The starting design was a 65-residue minibinder that sat against an ACT domain-containing protein, holding it with a strand, a helix and a loop.

Target sequence: MNYSLSICMTDRPEVLNRITSICFRRDIRVIALHGQSEGEQFNLTLEVALRSGQNIHTVIKQLEKPITVLSVVNNTTQEVL

Starting binder sequence: SIEAIVTLGDGRRYVVPLEERFPNIRSERGEFSEEVVQYFADFVNELRRETGDPDVRFDIVPRPN

Folding the sequences together gives this model.
């Protein structure tokens, strides 16, 4: 299942490496990565694929753990029924 | 193909040569390998350090053929 996450962080050196390291340690598969620094904040859009048995709410909690992370928002568009 | 671009605050654009460096950039499901993502992240960080430009925009996404 693929998800799109928006992550707002304090703009510090290597914030990108911190997020990507969490993804690989937690077996979160990265499909796309967009980032932009805006003032003192860094905004990351991360498209991920989750394996069977992974839960998006757990993934969000894991991504929120670094002190530099201000918010994680699930922006995934639902499939049309 | 892959679009891997870093744009600095002064408008300089750098194409990261992922396809030329890595023979297997993505899995059959379109997932980037750990090696590729870490290389890209290191490229971005080194570029910011070398230029002294704190502002950055980057994209690493699959593109349709």
């Amino acid at each position: 299942m693929n998800y799109s996450l928006s992550i707002c962080m304090t703009d510090r050196p290597e914030v990108l490496n911190r997020i990507t390291s969490i993804c690989f340690r937690r077996d979160i598969r990265v499909i796309a990565l967009h980032g932009q620094s805006e003032g003192e904040q860094f905004n990351l859009t991360l498209e991920v694929a989750l394996r069977s048995g992974q839960n998006i709410h757990t993934v969000i909690k894991q991504l929120e753990k670094p002190i530099t992370v201000l918010s994680v928002v699930n922006n995934t568009t639902q499939e049309v029924l | 193909s892959i679009e891997a671009i870093v744009t600095l605050g002064d408008g300089r654009r750098y194409v990261v040569p992922l396809e030329e460096r890595f023979p297997n950039i993505r899995s059959e499901r379109g997932e980037f390998s750990e090696e590729v993502v870490q290389y890209f992240a290191d490229f971005v960080n080194e570029l910011r350090r070398e230029t002294g430009d704190p502002d950055v925009r980057f994209d690493i996404v699959p593109r349709p053929n």

The binder's third strand paired with the target's strand from Leu33 to Ser37, while its first helix lay across the target's Leu16, Asn17, Thr20 and Phe24. All structures and binding effects described here were computed, and none was measured. Each candidate was made from, and compared with, the best design so far, called the reference.

## Candidate 1

Phe32Val changed a loop residue that touched the target's Val30 and Ile31, and Val56Asn a strand residue whose backbone bonded to target Ser37. Computed binding went down sharply. The binder could not be placed reliably, so no contacts were available to explain the loss.

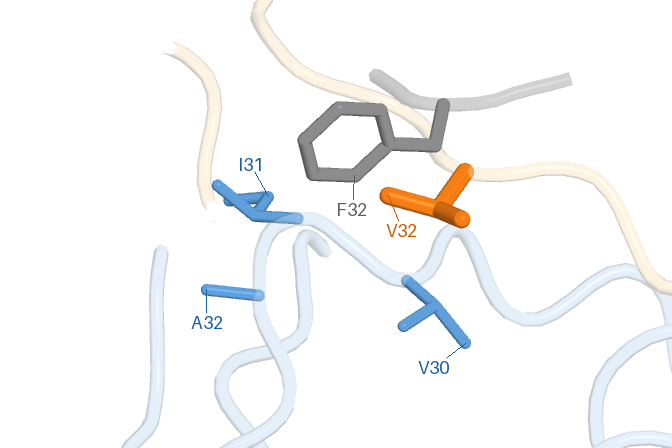
Phe32Val beside target Val30, Ile31 and Ala32, with the old side chain gray, the new one orange and target residues blue. Only one of the repeated predictions is pictured each time, with dashes for its possible hydrogen bonds; some don't hold up in repeat predictions, and the text doesn't count them.

## Candidate 2

Glu34Ser shortened a helix residue resting on target Phe24, while Val56Ser altered the strand opposite target Ser37. The pair was predicted to be damaging. Both serines kept those partners, but position 56 lost a hydrogen bond and binder Val37 lost contact with target Phe24. Serine may have supported the helix and strand less well.

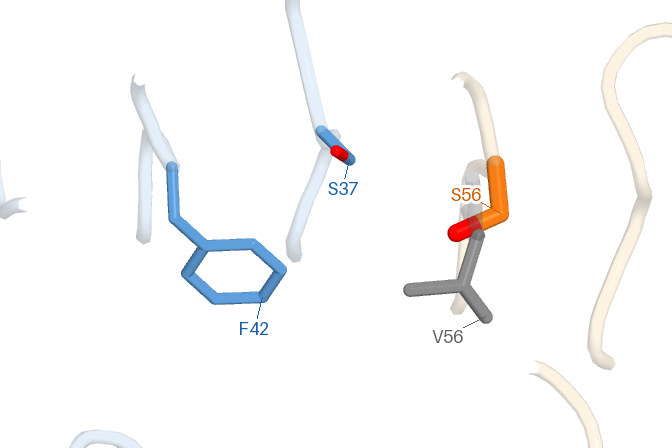
Val56Ser with target Ser37 and Phe42.

## Candidate 3

Ala41Leu enlarged a helix residue touching target Leu16, and Pro62Ala replaced a strand residue that grazed target Ile31 and Ala32. This candidate scored far above the start and became the reference.

Leu41 reached target Leu16, Asn17 and Thr20, and Ala62 formed a backbone hydrogen bond with target Ile31. Leucine probably filled spare room between the helices, while alanine offered the backbone NH that proline lacks. Either or both could have produced the gain.

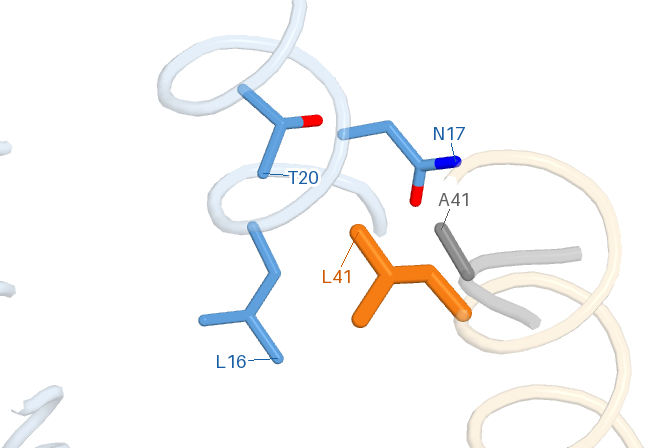
Ala41Leu with target Leu16, Asn17 and Thr20.

## Candidate 4

Phe32Leu changed the loop side chain lying against target Ile31, and Ile60Leu the strand side chain against target Leu33. The result was expected to be a stronger binder, and both edits were carried forward.

Leu32 added packing against target Val30, Leu60 kept its predecessor's contacts, and binder Gln38 lost hydrogen bonds to target Asn17 and Thr20. A closer nonpolar fit may have outweighed that loss.

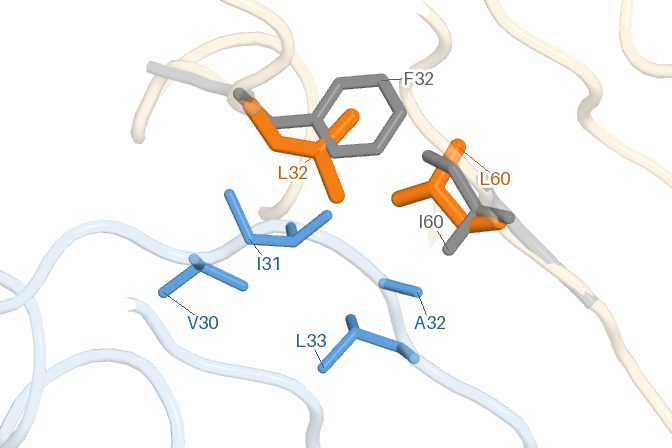
Phe32Leu and Ile60Leu with target Val30, Ile31, Ala32 and Leu33.

## Candidate 5

In the loop, Gly30Asp replaced a glycine that brushed target Ile31, and Glu31Leu replaced the salt-bridge partner of target Arg29. The edits were predicted to be tolerated, and the reference stood. Asp30 found no lasting partner, while Leu31 still lay against target Arg29, suggesting that the charge pairing was dispensable.

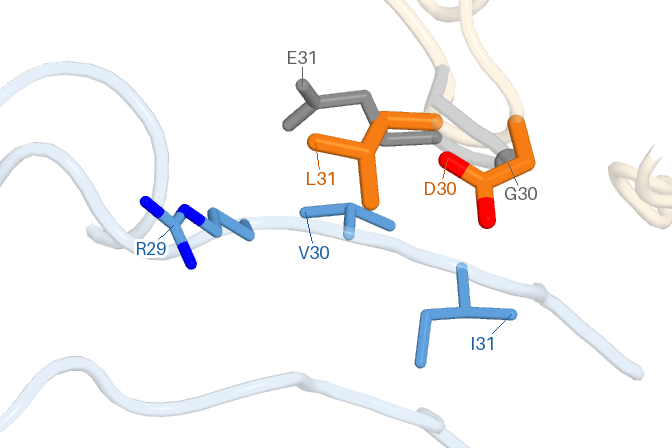
Glu31Leu and Gly30Asp with target Arg29, Val30 and Ile31.

## Candidate 6

Arg48Ser changed the helix residue that formed a salt bridge with target Asp11, and Asp55Leu a strand residue on the fringe of target Ser37. Computed binding went down. Leu55 leaned on target Arg12, which Ser48 only skimmed, and the salt bridge was gone. The new packing probably could not make up for it.

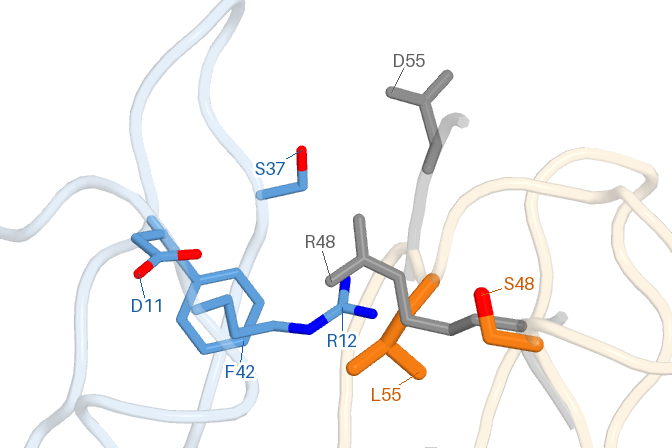
Arg48Ser and Asp55Leu with target Asp11, Arg12, Ser37 and Phe42.

## Candidate 7

Gly30Ile added a side chain near target Ile31, and Arg48His gave target Asp11 a different neighbour. The candidate scored below the reference. Each new residue made only glancing contact with its partner. Histidine is shorter than arginine and mostly uncharged, so the missing salt bridge was again a likely cause.

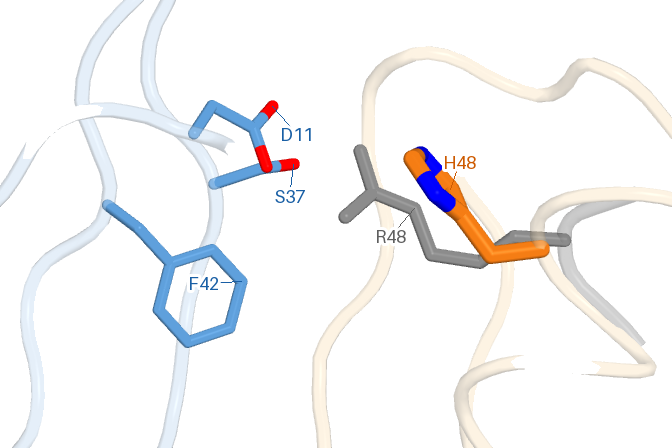
Arg48His with target Asp11, Ser37 and Phe42.

## Candidate 8

Leu32Phe restored the ring where leucine had touched target Val30 and Ile31, and Arg57Ala trimmed a strand residue lying along target Gln36. A weaker binder was expected. Ala57 still met Gln36, but Phe32 kept only its backbone bond to Val30 and its packing on Ile31. Binder Gln38 regained its hydrogen bonds, apparently without enough benefit to compensate.

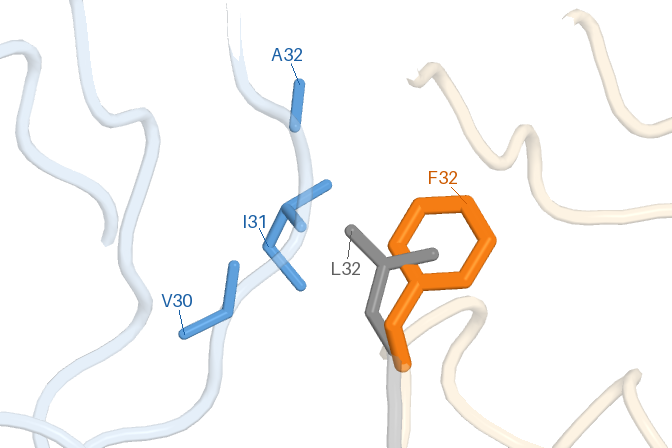
Leu32Phe with target Val30, Ile31 and Ala32.

## Candidate 9

Leu41Asn put a polar group where leucine had met target Leu16 and Asn17, and Arg57Ser shortened the residue beside target Gln36. Together they were predicted to be damaging. Those contacts survived, and Asn41 added hydrogen bonds to target Asn17 and Thr20, but binder Val37 left target Leu33. The new bonds may not have repaid the cost of taking an amide out of water.

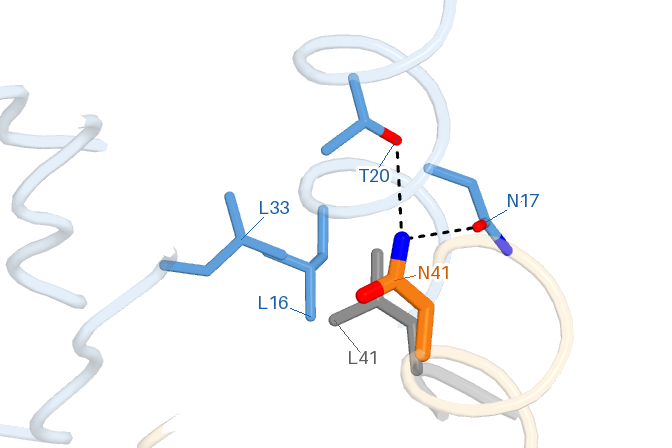
Leu41Asn with target Leu16, Asn17, Thr20 and Leu33.

## Candidate 10

Leu32Phe and Leu41Tyr made two leucines aromatic, the first against target Val30 and Ile31, the second against target Leu16 and Asn17. Computed binding fell. Tyr41 extended to target Thr20 and Leu33, while Phe32 again gave up packing on Val30. Either that loss or the bulk of tyrosine could have been responsible, and a wider reach did not ensure a gain.

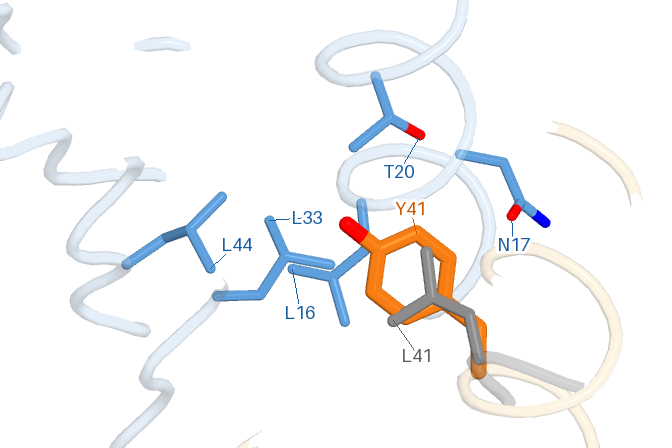
Leu41Tyr with target Leu16, Asn17, Thr20, Leu33 and Leu44.

## Candidate 11

Ser27Thr altered a loop residue with no regular target partner, and Asn45Phe a helix residue that by now rested on target Pro13. The candidate scored about level with the reference and was not kept. Phe45 touched target Pro13 and Leu16, but binder Leu41 lost its hold on target Leu16 and Asn17, so one contact seemed to have been traded for another.

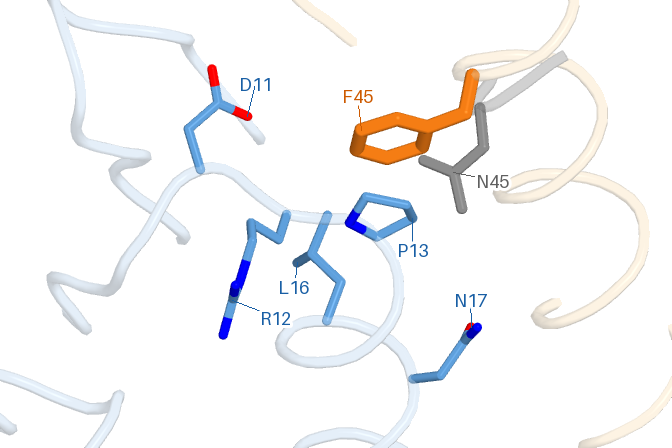
Asn45Phe with target Pro13, Leu16 and Asn17.

## Candidate 12

Asp55Thr changed a marginal contact with target Ser37. Phe58Gln replaced a strand residue nestled among target Leu16, Leu33, His34, Gly35, Phe42 and Leu44. This was expected to be a weaker binder.

Thr55 stayed peripheral. Gln58 kept the backbone bond to target Gly35 but packed only against Phe42, and its polar side chain was probably ill suited to this largely hydrophobic pocket.

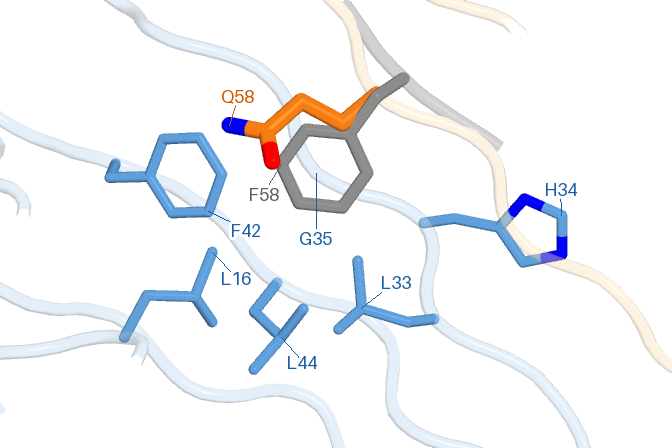
Phe58Gln with target Leu16, Leu33, Gly35, Phe42 and Leu44.

## Candidate 13

Asn45Asp placed a charge on the residue touching target Pro13, and Asp53Ile removed one from a loop position without steady target contact. The combination was predicted to be advantageous and became the reference.

Asp45 still touched Pro13, Ile53 found no partner, and binder Leu41 lost contact with target Asn17. These contacts did not explain the gain.

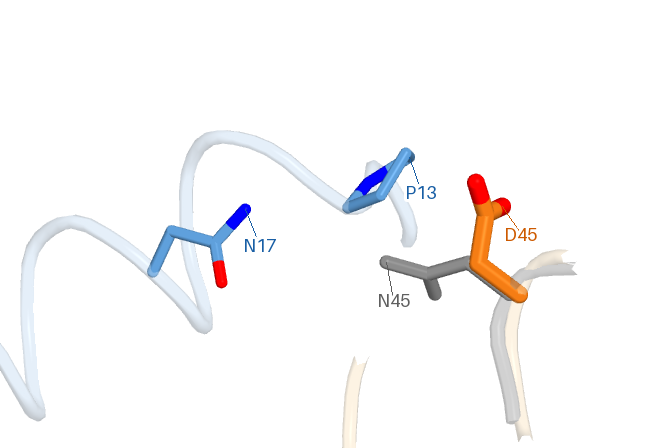
Asn45Asp with target Pro13 and Asn17.

## Candidate 14

Leu41Ile reshaped the side chain on target Leu16, and Asp55Pro changed the strand where it brushed target Ser37. Computed binding dropped steeply. Ile41 still met Leu16 and Pro55 made little contact, but neighbouring binder Val56 lost a hydrogen bond to Ser37 and its packing against target Phe42. Proline may have distorted the strand, and beta-branched isoleucine may have suited the helix less well.

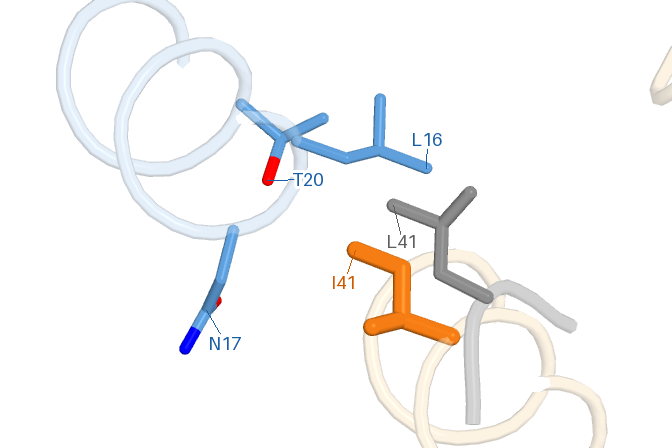
Leu41Ile with target Leu16, Asn17 and Thr20.

## Candidate 15

Ser27Pro changed a loop residue outside the interface, and Val37Leu lengthened a helix residue touching target Thr20, Phe24 and Leu33. The design scored below the reference. Pro27 remained unengaged, while Leu37 kept Phe24 and exchanged its other partners for target Val30. The smaller valine probably fitted better, although proline could also have strained the loop.

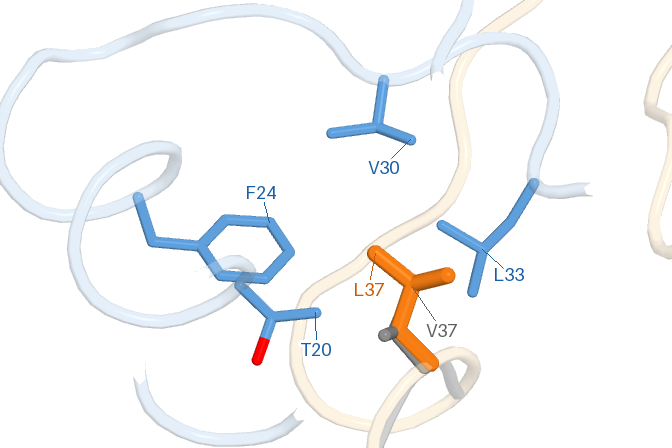
Val37Leu with target Thr20, Phe24, Val30 and Leu33.

## Candidate 16

Pro54Tyr replaced a loop residue grazing target Ser37, and Leu60Tyr a strand residue that bonded to and lay against target Leu33. The edits were predicted to be severely damaging. Both tyrosines kept the earlier contacts, leaving the cause unclear. Crowding at position 60 or a less rigid loop was possible.

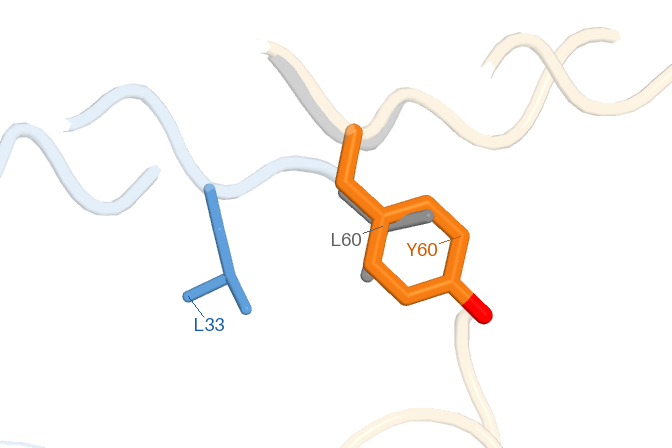
Leu60Tyr with target Leu33.

## Candidate 17

Glu31Lys reversed the charge paired with target Arg29, and Ser33Glu altered a loop residue at the edge of target Phe24. Computed binding hardly moved, and the reference stayed. Lys31 lay against Arg29 without a salt bridge, and binder Leu32 gained contact with target Ala32. As with leucine at position 31, the bridge appeared to matter little.

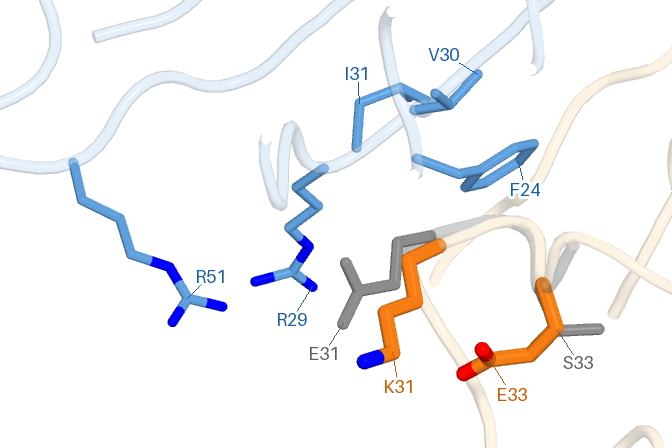
Glu31Lys and Ser33Glu with target Phe24, Arg29, Val30 and Ile31.

## Candidate 18

Pro54Arg changed the loop residue skimming target Ser37, and Phe58Val shrank the side chain in the pocket lined by target Leu16, Leu33, Phe42 and Leu44. The pair was predicted to be tolerated but did not displace the reference.

Val58 retained contact only with target Gly35, while Arg54 formed a salt bridge with target Asp11. That bridge may have offset the lost packing, or a nonpolar, strand-favouring valine may have been adequate.

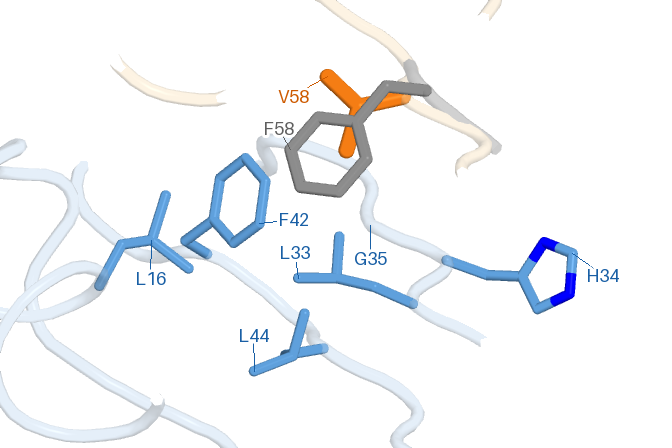
Phe58Val with target Leu16, Leu33, Gly35, Phe42 and Leu44.

## The final design

Candidate 13 was the best overall and was expected to be a much stronger binder than the start. It carried Phe32Leu, Ala41Leu, Asn45Asp, Asp53Ile, Ile60Leu and Pro62Ala, and its interface was modelled with confidence.

Final binder sequence: SIEAIVTLGDGRRYVVPLEERFPNIRSERGELSEEVVQYFLDFVDELRRETGIPDVRFDLVARPN

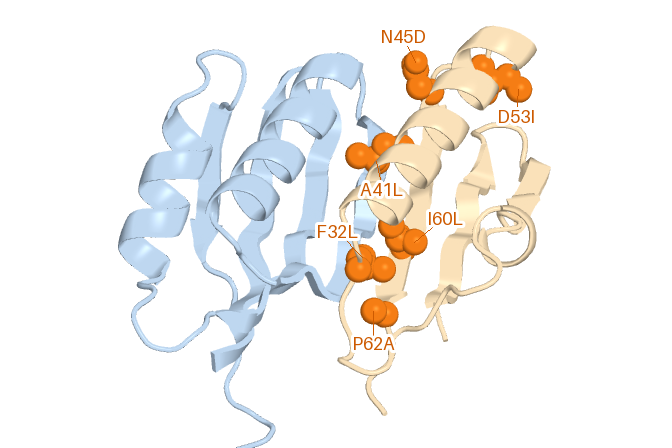
The whole final complex, with the target pale blue, the binder pale orange and side chains that differ from the start as orange spheres.

## What this target wanted

Because edits always came in pairs, preferences at single positions remained inferences. The predictions favoured a binder strand whose positions 56, 58, 60 and 62 made backbone hydrogen bonds to target Ser37, Gly35, Leu33 and Ile31, respectively. Nonpolar side chains suited it: valine at 56, phenylalanine at 58 (or valine alongside Arg54), leucine at 60 and alanine at 62.

Elsewhere they favoured aliphatic residues of moderate size, with binder Leu32 on target Val30 and Ile31, binder Val37 among target Thr20, Phe24 and Leu33, and binder Leu41 on target Leu16. The salt bridge from binder Arg48 to target Asp11 appeared worth keeping, whereas position 31 accepted acidic, nonpolar and basic residues. Binder Asp45 and Ile53 were favoured together for no evident reason.

The predictions argued against proline in the pairing strand, polar residues at 56 or 58, and aromatic rings at 32, 41 or 60. Candidates that shortened binder Arg57, replaced Asp55, or carried Val32, Asn41 or Ile41 also fared worse. Overall, an intact strand pairing and well-fitted nonpolar side chains seemed to count for more in computed binding than extra side-chain hydrogen bonds or bulk.